Target, an SseB family protein: MKMKEDENRRLNQALEDAVQGLQKAPTQEQLAHTLTVVRRVMQAGGQWIAAVETTPGASAALRPKIVQTADGGRWWYAFTSFDEQMKSPDAVKSTFWADINSLFDAALAAEEIQGIILNPWHCTLQLDKTLIRIIKP

Starting binder, a 70-residue minibinder: SDNLLERYHLLRKAAARARRLLARGEEPPPDDLEAYLFLDALKPGVERMMSLRIVDADGKVIPNHGWSNQ

The predicted pose of the binder on its target:
Amino acid sequence: MKMKEDENRRLNQALEDAVQGLQKAPTQEQLAHTLTVVRRVMQAGGQWIAAVETTPGASAALRPKIVQTADGGRWWYAFTSFDEQMKSPDAVKSTFWADINSLFDAALAAEEIQGIILNPWHCTLQLDKTLIRIIKP
Amino acid sequence: SDNLLERYHLLRKAAARARRLLARGEEPPPDDLEAYLFLDALKPGVERMMSLRIVDADGKVIPNHGWSNQ
């Protein structure tokens, strides 16, 4: 448990550092590097905090929450840390740690979204399905 | 290996060949087409992130504090 938490934090810190580099130099090279870091975090068993909502009724299934972009796009969203989650303008009431590989598999199967926005309020990486397919080997 | 930056650098010439053929309406060889599709995903990905605007339930843009376009 503690070794997993320490490793997960270290992995996500490396990803946040890569995203910050991309934000300062938004080039194809920096994106390719950042996607490499995402792949390595995913392959190491890294997790993100997925925002979900509970569905009223008989179903116990958790549905990922959707944010909308100004162009009309619909996206799941996730956070690398509670600090990033706490930057949300509204309280995110339901979350769980999701394995990144599982989250990507679910996102690729979900027809209603274009992809996943990681850290939507600060250290943001927008991963459409094309980029998710590139990350997955 | 699993290094996408290394792949980006290795595939640039193949992608350029494919892009030229596609611009003429011609189908590139499969390997060149794959290289083009890989690189074709990166540029619009960067551009989309730079223009990213997330809206709340009322349609109001929510500030993002990390990207230089904010």
């Amino acid at each position: 448990m503690k070794m997993k938490e320490d490793e997960n934090r270290r992995l996500n810190q490396a990803l946040e550092d890569a995203v910050q580099g991309l934000q300062k130099a938004p080039t194809q090279e920096q994106l390719a590097h950042t996607l490499t870091v995402v792949r390595r975090v995913m392959q190491a068993g890294g997790q993100w905090i997925a925002a979900v909502e509970t569905t009223p009724g008989a179903s116990a299934a958790l549905r990922p929450k959707i944010v909308q972009t100004a162009d009309g796009g619909r996206w799941w969203y996730a956070f690398t840390s509670f600090d990033e989650q706490m930057k949300s303008p509204d309280a995110v009431k339901s979350t769980f740690w999701a394995d990144i590989n599982s989250l990507f598999d679910a996102a690729l199967a979900a027809e209603e979204i274009q992809g996943i926005i990681l850290n939507p309020w600060h250290c943001t990486l927008q991963l459409d399905k094309t980029l998710i397919r590139i990350i997955k080997p | 290996s699993d290094n996408l930056l290394e792949r980006y650098h290795l595939l640039r010439k193949a992608a350029a060949r494919a892009r030229r053929l596609l611009a003429r309406g011609e189908e590139p060889p499969p390997d060149d087409l794959e290289a083009y599709l890989f690189l074709d995903a990166l540029k619009p990905g960067v551009e989309r992130m730079m223009s990213l605007r997330i809206v709340d339930a009322d349609g109001k843009v929510i500030p993002n504090h990390g990207w230089s376009n904010q």

The site combines a helical face of the target, including Q28, E29, L31, A32, L35, R39 and I134, with strands and loops around V67 to D71 and I117 to D128. Two binder helices lie against the helical face, and the second reaches target Q126 and D128. The binder's long C-terminal loop pairs with the backbone of target Q68 and A70, passes target P120 and W121, and ends near target Q23.

All structures and outcomes here are computational predictions, not measurements, and real binding may differ. Each mutant is compared with the reference, the best design up to that point.

## Mutant 1

The changes are N3T, L4Y and M49N. Binder N3 is peripheral, L4 in helix 1 contacts target A32, L35, T36, R39 and I134, and M49 in helix 2 rests on target L125 and Q126. The mutant is predicted to perform like the reference and is not kept. T3 and Y4 make no lasting contact, while N49 hydrogen-bonds to the target Q126 backbone, possibly offsetting the loss.

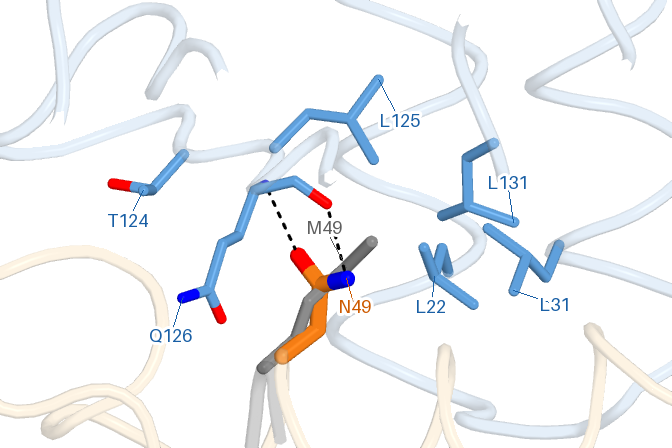
M49N near target L125 and Q126, with the old side chain gray, the new one orange and target residues blue. The close-ups each come from a single predicted structure, whose polar contacts are dashed; the text goes by what most predictions agree on, which may be fewer bonds.

## Mutant 2

D2N, I54P and N64H alter binder loops. D2 forms a salt bridge with target R40, I54 sits against target V67, I117, P120 and W121, and N64 bonds to the target P120 backbone. Predicted binding strength shrinks sharply. No reliable pose emerges, so the cause is uncertain, though proline may distort the loop at a hydrophobic patch.

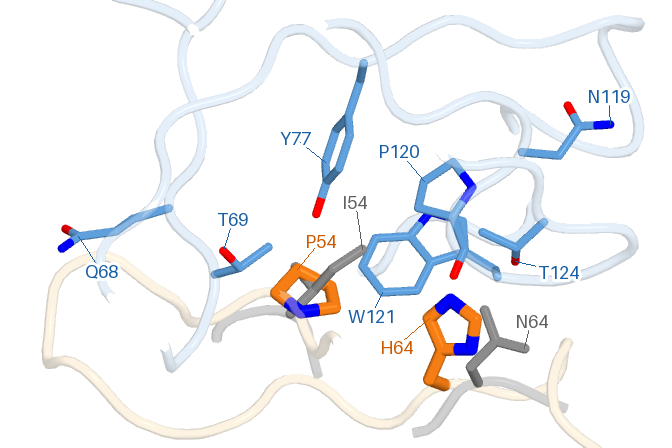
I54P and N64H near target P120 and W121.

## Mutant 3

This mutant carries H9F, L37A and A57E. H9 in helix 1 grazes target E29, while L37 in helix 2 and loop residue A57 have no stable partner. Relative to the reference, predicted binding improves, and all three changes are carried forward. F9 lies against target E29, perhaps covering its aliphatic portion, but its contribution cannot be separated from the others.

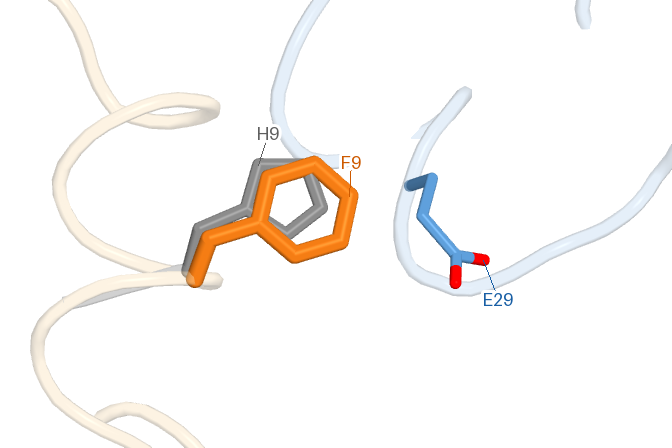
H9F beside target E29.

## Mutant 4

F9W and R48K replace the ring on target E29 and a helix 2 arginine that touches target W75 and Q126 and pairs with D128. The binder is predicted to underperform the reference. W9 keeps its contact, whereas K48 retains only the salt bridge. Either the bulkier ring or the lysine's different fit could be responsible.

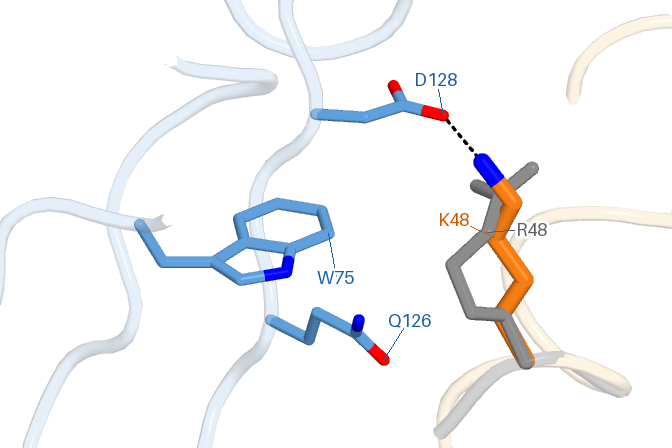
R48K with target W75, Q126 and D128.

## Mutant 5

R7W removes a helix 1 charge close to target R39, and H65R replaces a loop residue skimming target P120 to H122. The computed strength of binding falls. W7 finds no stable partner and R65 remains marginal. Any relief of charge repulsion may be outweighed by packing lost at binder L5, R48 and L52.

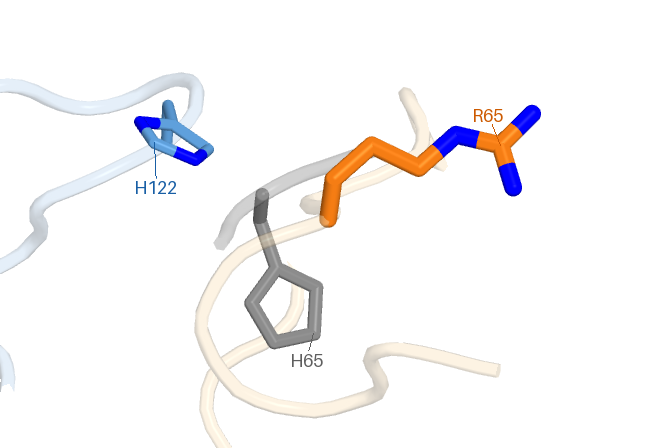
H65R near target H122, with the old binder overlaid on the new pose.

## Mutant 6

Y8F, K43E and N64D come together. Y8 in helix 1 contacts target Q28 and E29, K43 in helix 2 contacts target Q28, and N64 brushes target P120 and W121. Modelled binding deteriorates. F8 and E43 preserve the packing and D64 stays peripheral, so the contacts offer no clear explanation.

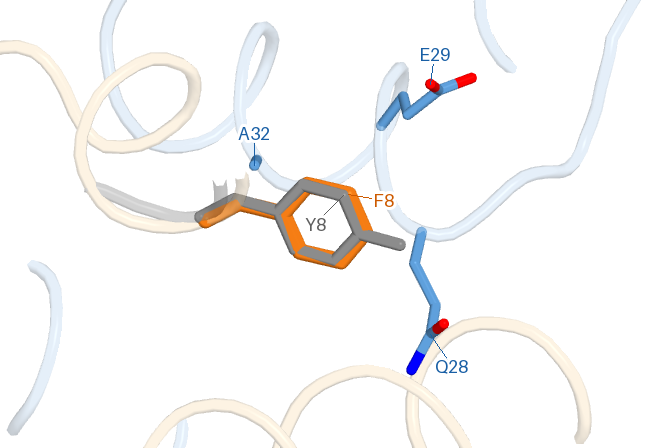
Y8F with target Q28, E29 and A32.

## Mutant 7

L4D and A41E introduce two acids. L4 lies against target L35, R39 and I134, and A41 in helix 2 borders target T130, L131 and I134. The mutant is expected to bind less well than the reference. D4 only grazes target R39, E41 has no lasting contact, and binder L5 loses its packing. Carboxylates probably suit this largely hydrophobic surface poorly.

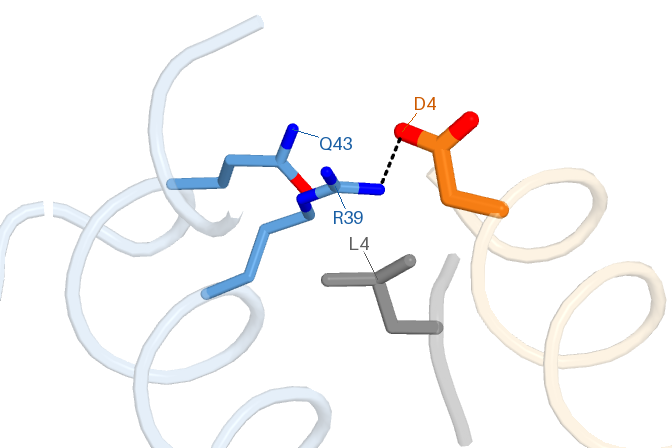
L4D near target R39 and Q43, with the old binder overlaid on the new pose.

## Mutant 8

The changes are M49H and G66I. M49 nestles among target L22, L31, L125 and Q126, while loop residue G66 lightly touches target Q23, H122 and nearby residues. Predicted binding strength declines. H49 keeps target L22 and bonds to the T124 backbone but gives up its other partners, and I66 adds no firm contact. A rigid ring among the leucines, or a branched residue in the loop, may fit badly.

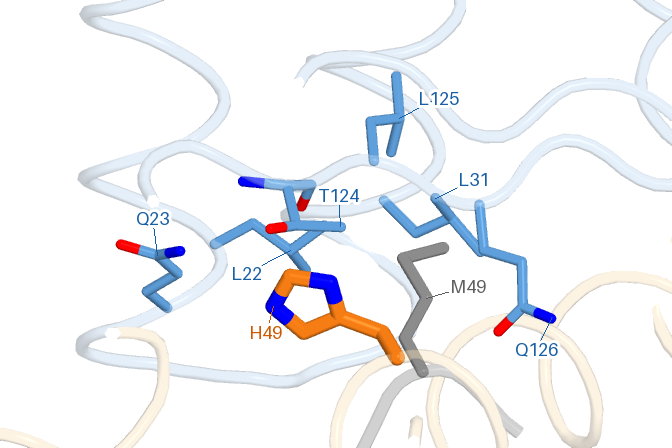
M49H among target L22, L31, T124, L125 and Q126.

## Mutant 9

R7W, L42W and R48H affect both helices. R7 is near target R39, L42 rests on target Q28 and L31, and R48 engages target W75, Q126 and D128. Predicted binding deteriorates greatly. W7 reaches target I134, W42 adds target A32, L35, L131 and I134, and H48 bonds to target Q126 without a salt bridge. Binder L5 and K43 lose packing, suggesting that the large rings disturb how the helices sit.

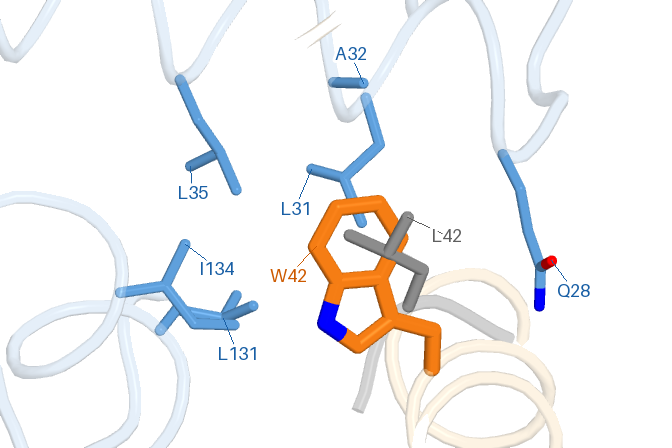
L42W among target Q28, L31, A32, L35, L131 and I134.

## Mutant 10

L11Q in helix 1 and S68A in the C-terminal loop replace residues with no persistent target contact. The binder is predicted to outperform the reference, and both changes are kept. Neither new residue engages the target, so the contacts do not account for the gain. An effect on the binder's own conformation is possible.

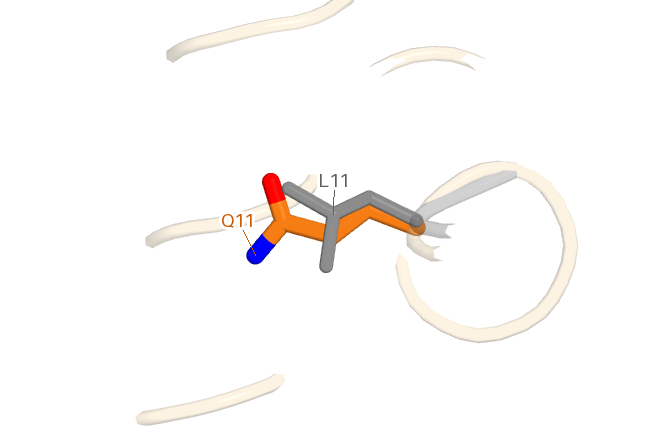
L11Q, with no target residue close enough to draw.

## Mutant 11

A41G and P44R both fall in helix 2. A41 skirts target T130, L131 and I134, and P44 has no stable partner. Predicted binding strength grows, and this mutant becomes the reference. G41 stays marginal and R44 makes no lasting contact, but binder L4 and L42 now reach target A32. Removing a proline or a methyl group may let the helices settle more closely.

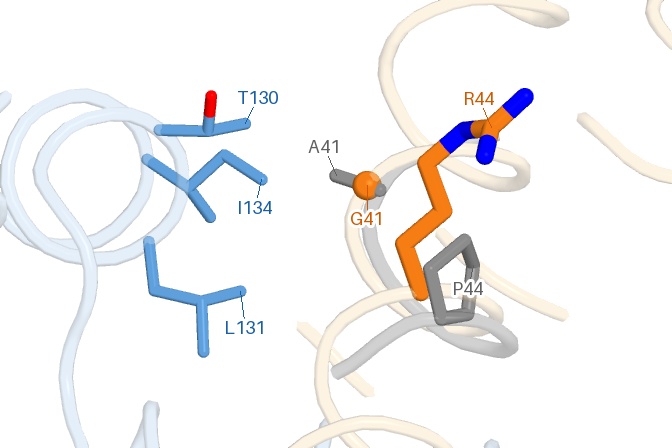
A41G and P44R with target T130, L131 and I134.

## Mutant 12

This mutant combines L5V, I54Y and G66S. L5 in helix 1 contacts target E29, A32 and H33, I54 contacts target I117, P120 and W121, and the G66 backbone bonds to target Q23. Predicted binding is about unchanged, and the reference stands. Y54 keeps the hydrophobic patch and extends to target V67 and T69, while S66 adds hydrogen bonds. Contacts lost at binder positions 5, 64 and 65 may cancel these gains.

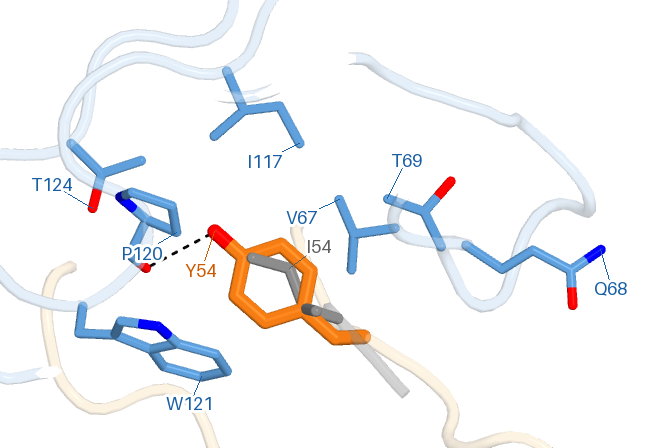
I54Y with target V67, T69, I117, P120 and W121.

## Mutant 13

L52Y and N64S alter the long loop, where L52 touches target Q126 and N64 bonds to target P120 and T124. The mutant is expected to match the reference and is not adopted. Y52 spreads over target I117, P120, T124 and Q126, while S64 rests on target W121 without the former bonds. Binder I54 loses target I117, so contact seems to be mostly redistributed.

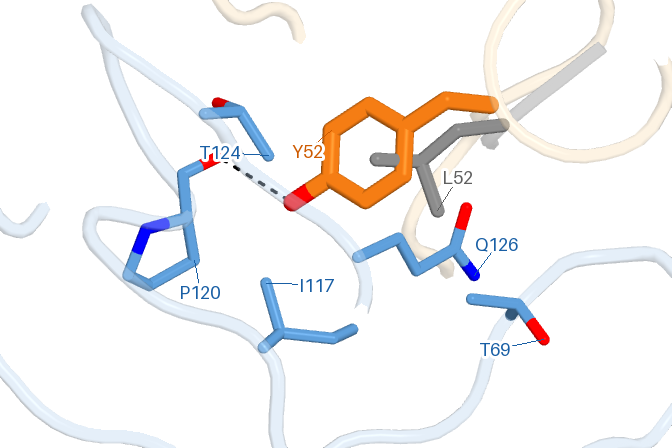
L52Y with target I117, P120, T124 and Q126.

## Mutant 14

F9H and A14P lie in helix 1, where F9 touches target E29 and A14 has no regular partner. The computed strength of binding persists, and the reference is retained. H9 also lies against target E29, and P14 stays off the interface. Phenylalanine therefore appears dispensable at position 9 in this background.

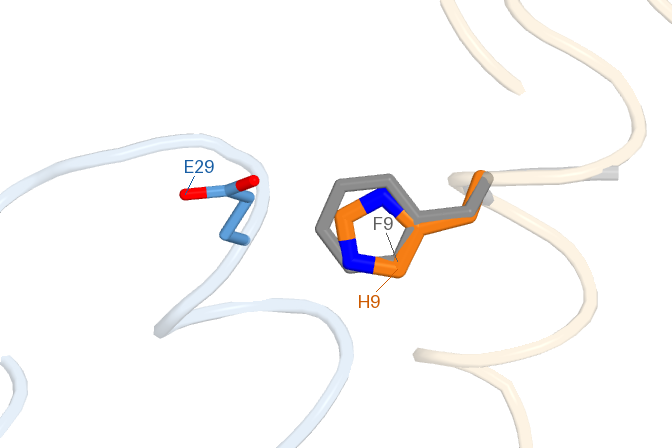
F9H beside target E29.

## Mutant 15

K43E, R48G and R53E remove three positive charges. K43 grazes target Q28, R48 forms salt bridges with target D71 and D128, and loop residue R53 pairs with the target A70 backbone. Predicted binding holds about level, leaving the reference in place. E43 remains marginal, and E53 keeps a bond that needs only the main chain. G48 forfeits the salt bridges, which suggests they are not essential.

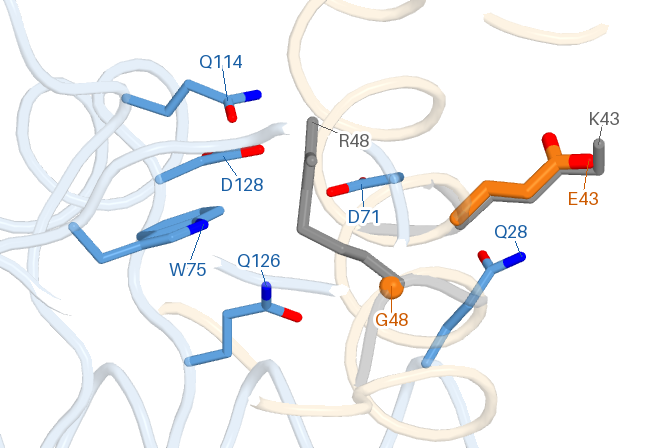
R48G and K43E with target Q28, D71, W75, Q126 and D128.

## Mutant 16

L5P and L52D replace leucines that contact target E29, A32 and H33, and target Q126, respectively. The binder is predicted to fall short of the reference. P5 loses target E29, while D52 bonds to target T69 and Q126 but sits near target D71. Charge repulsion, or a proline disturbing the start of helix 1, could explain the decline.

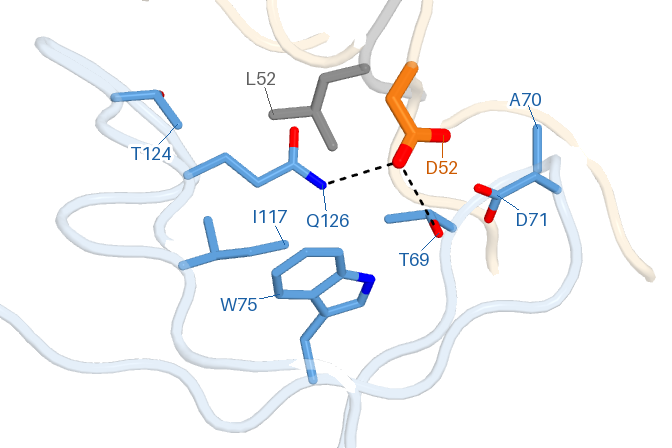
L52D with target T69, D71 and Q126.

## Mutant 17

N64D and G66N alter loop residues that hydrogen-bond to target P120 and T124, and to target Q23, respectively. Modelled binding strength stays about the same, and neither change is kept. Both new residues disengage, but binder W67 and Q70 gain bonds to target Q23. The end of the loop seems able to compensate by rearranging.

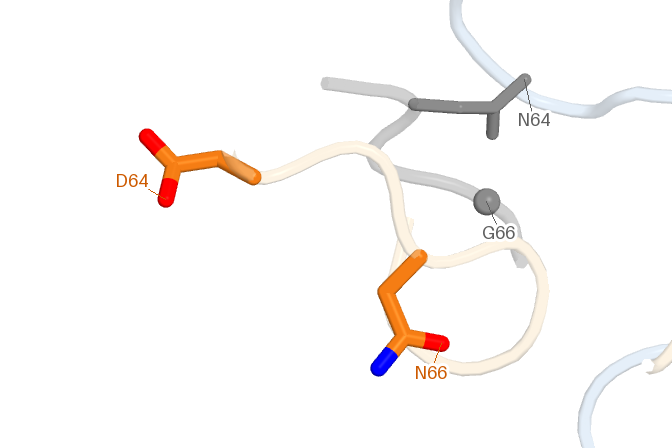
N64D and G66N, with the old binder overlaid on the new pose and no target residue close enough to draw.

## Mutant 18

The changes are L4V, L39I and I54K. L4 contacts target A32, L35, T36, R39 and I134, L39 in helix 2 brushes target Q28, and I54 covers target I117, P120 and W121. Relative to the reference, predicted binding weakens. The pose shifts, with V4 keeping all partners but target R39, I39 still marginal and K54 disengaged. A charge at the hydrophobic patch is a plausible cause, though it is not tested alone.

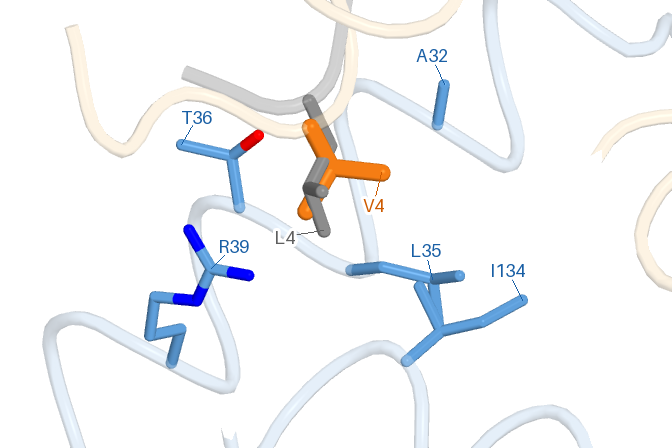
L4V with target A32, L35, T36, R39 and I134.

## Mutant 19

R48E reverses the charge facing target D71 and D128, and P63Q replaces a loop residue grazing target W121. The mutant is predicted to perform like the reference and is not carried forward. E48 lies against target D128 despite their like charges, while Q63 contacts target W121 and bonds to its backbone. That gain may compensate, or the charge at position 48 may matter little.

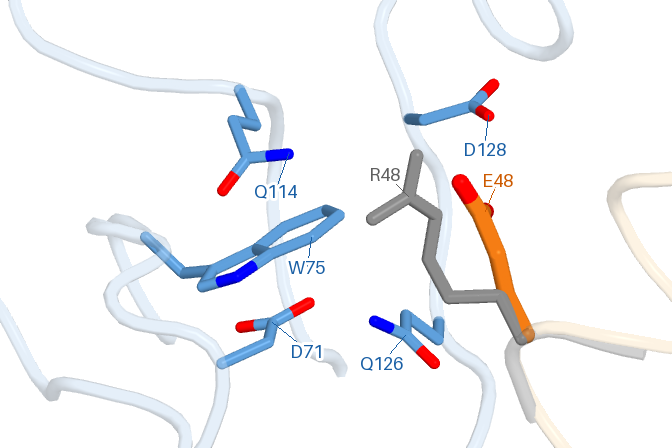
R48E with target D71, W75, Q126 and D128.

## Final design and target preferences

The best design is mutant 11, which carries H9F, L11Q, L37A, A41G, P44R, A57E and S68A. It is predicted to bind far better than the starting binder, with a confidently modelled interface.

Final sequence: SDNLLERYFLQRKAAARARRLLARGEEPPPDDLEAYAFLDGLKRGVERMMSLRIVDEDGKVIPNHGWANQ

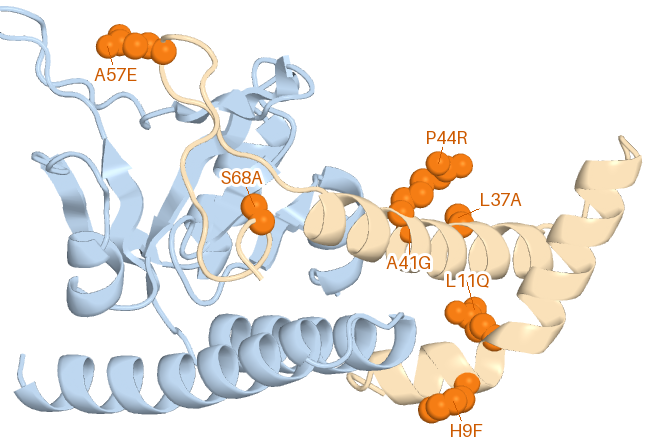
The final complex, with the target pale blue, the binder pale orange and side chains that differ from the start as orange spheres.

The predictions favor preserving the central contacts while adjusting their surroundings, since only F9 among the retained changes packs against the target. Every mutant combines changes, so preferences at single positions are inferences.

On the target's helical face, the favored design uses hydrophobic binder residues L4, L5, F38, L42, V46 and M50, with Y8 hydrogen-bonded to target E29 and D2 paired with target R40. Flexible binder M49 fits among the target's leucines, although a mutant with N49 and Y4 holds level. In the long loop, the predictions favor a hydrophobic or aromatic residue at position 54 against target I117, P120 and W121, and leucine or tyrosine at 52. Binder positions 53 and 55 supply backbone pairing, I62 covers target P89 and W121, and W67 lies on target L22, Q23 and P26. The salt bridges of binder R48 and the hydrogen bonds at positions 64 and 66 appear replaceable.

The predictions disfavor combinations that put an acid at binder position 4, 41 or 52, proline at 5 or 54, lysine at 54, histidine at 49, or tryptophan at 7 or 42. Additional contacts alone do not ensure stronger predicted binding.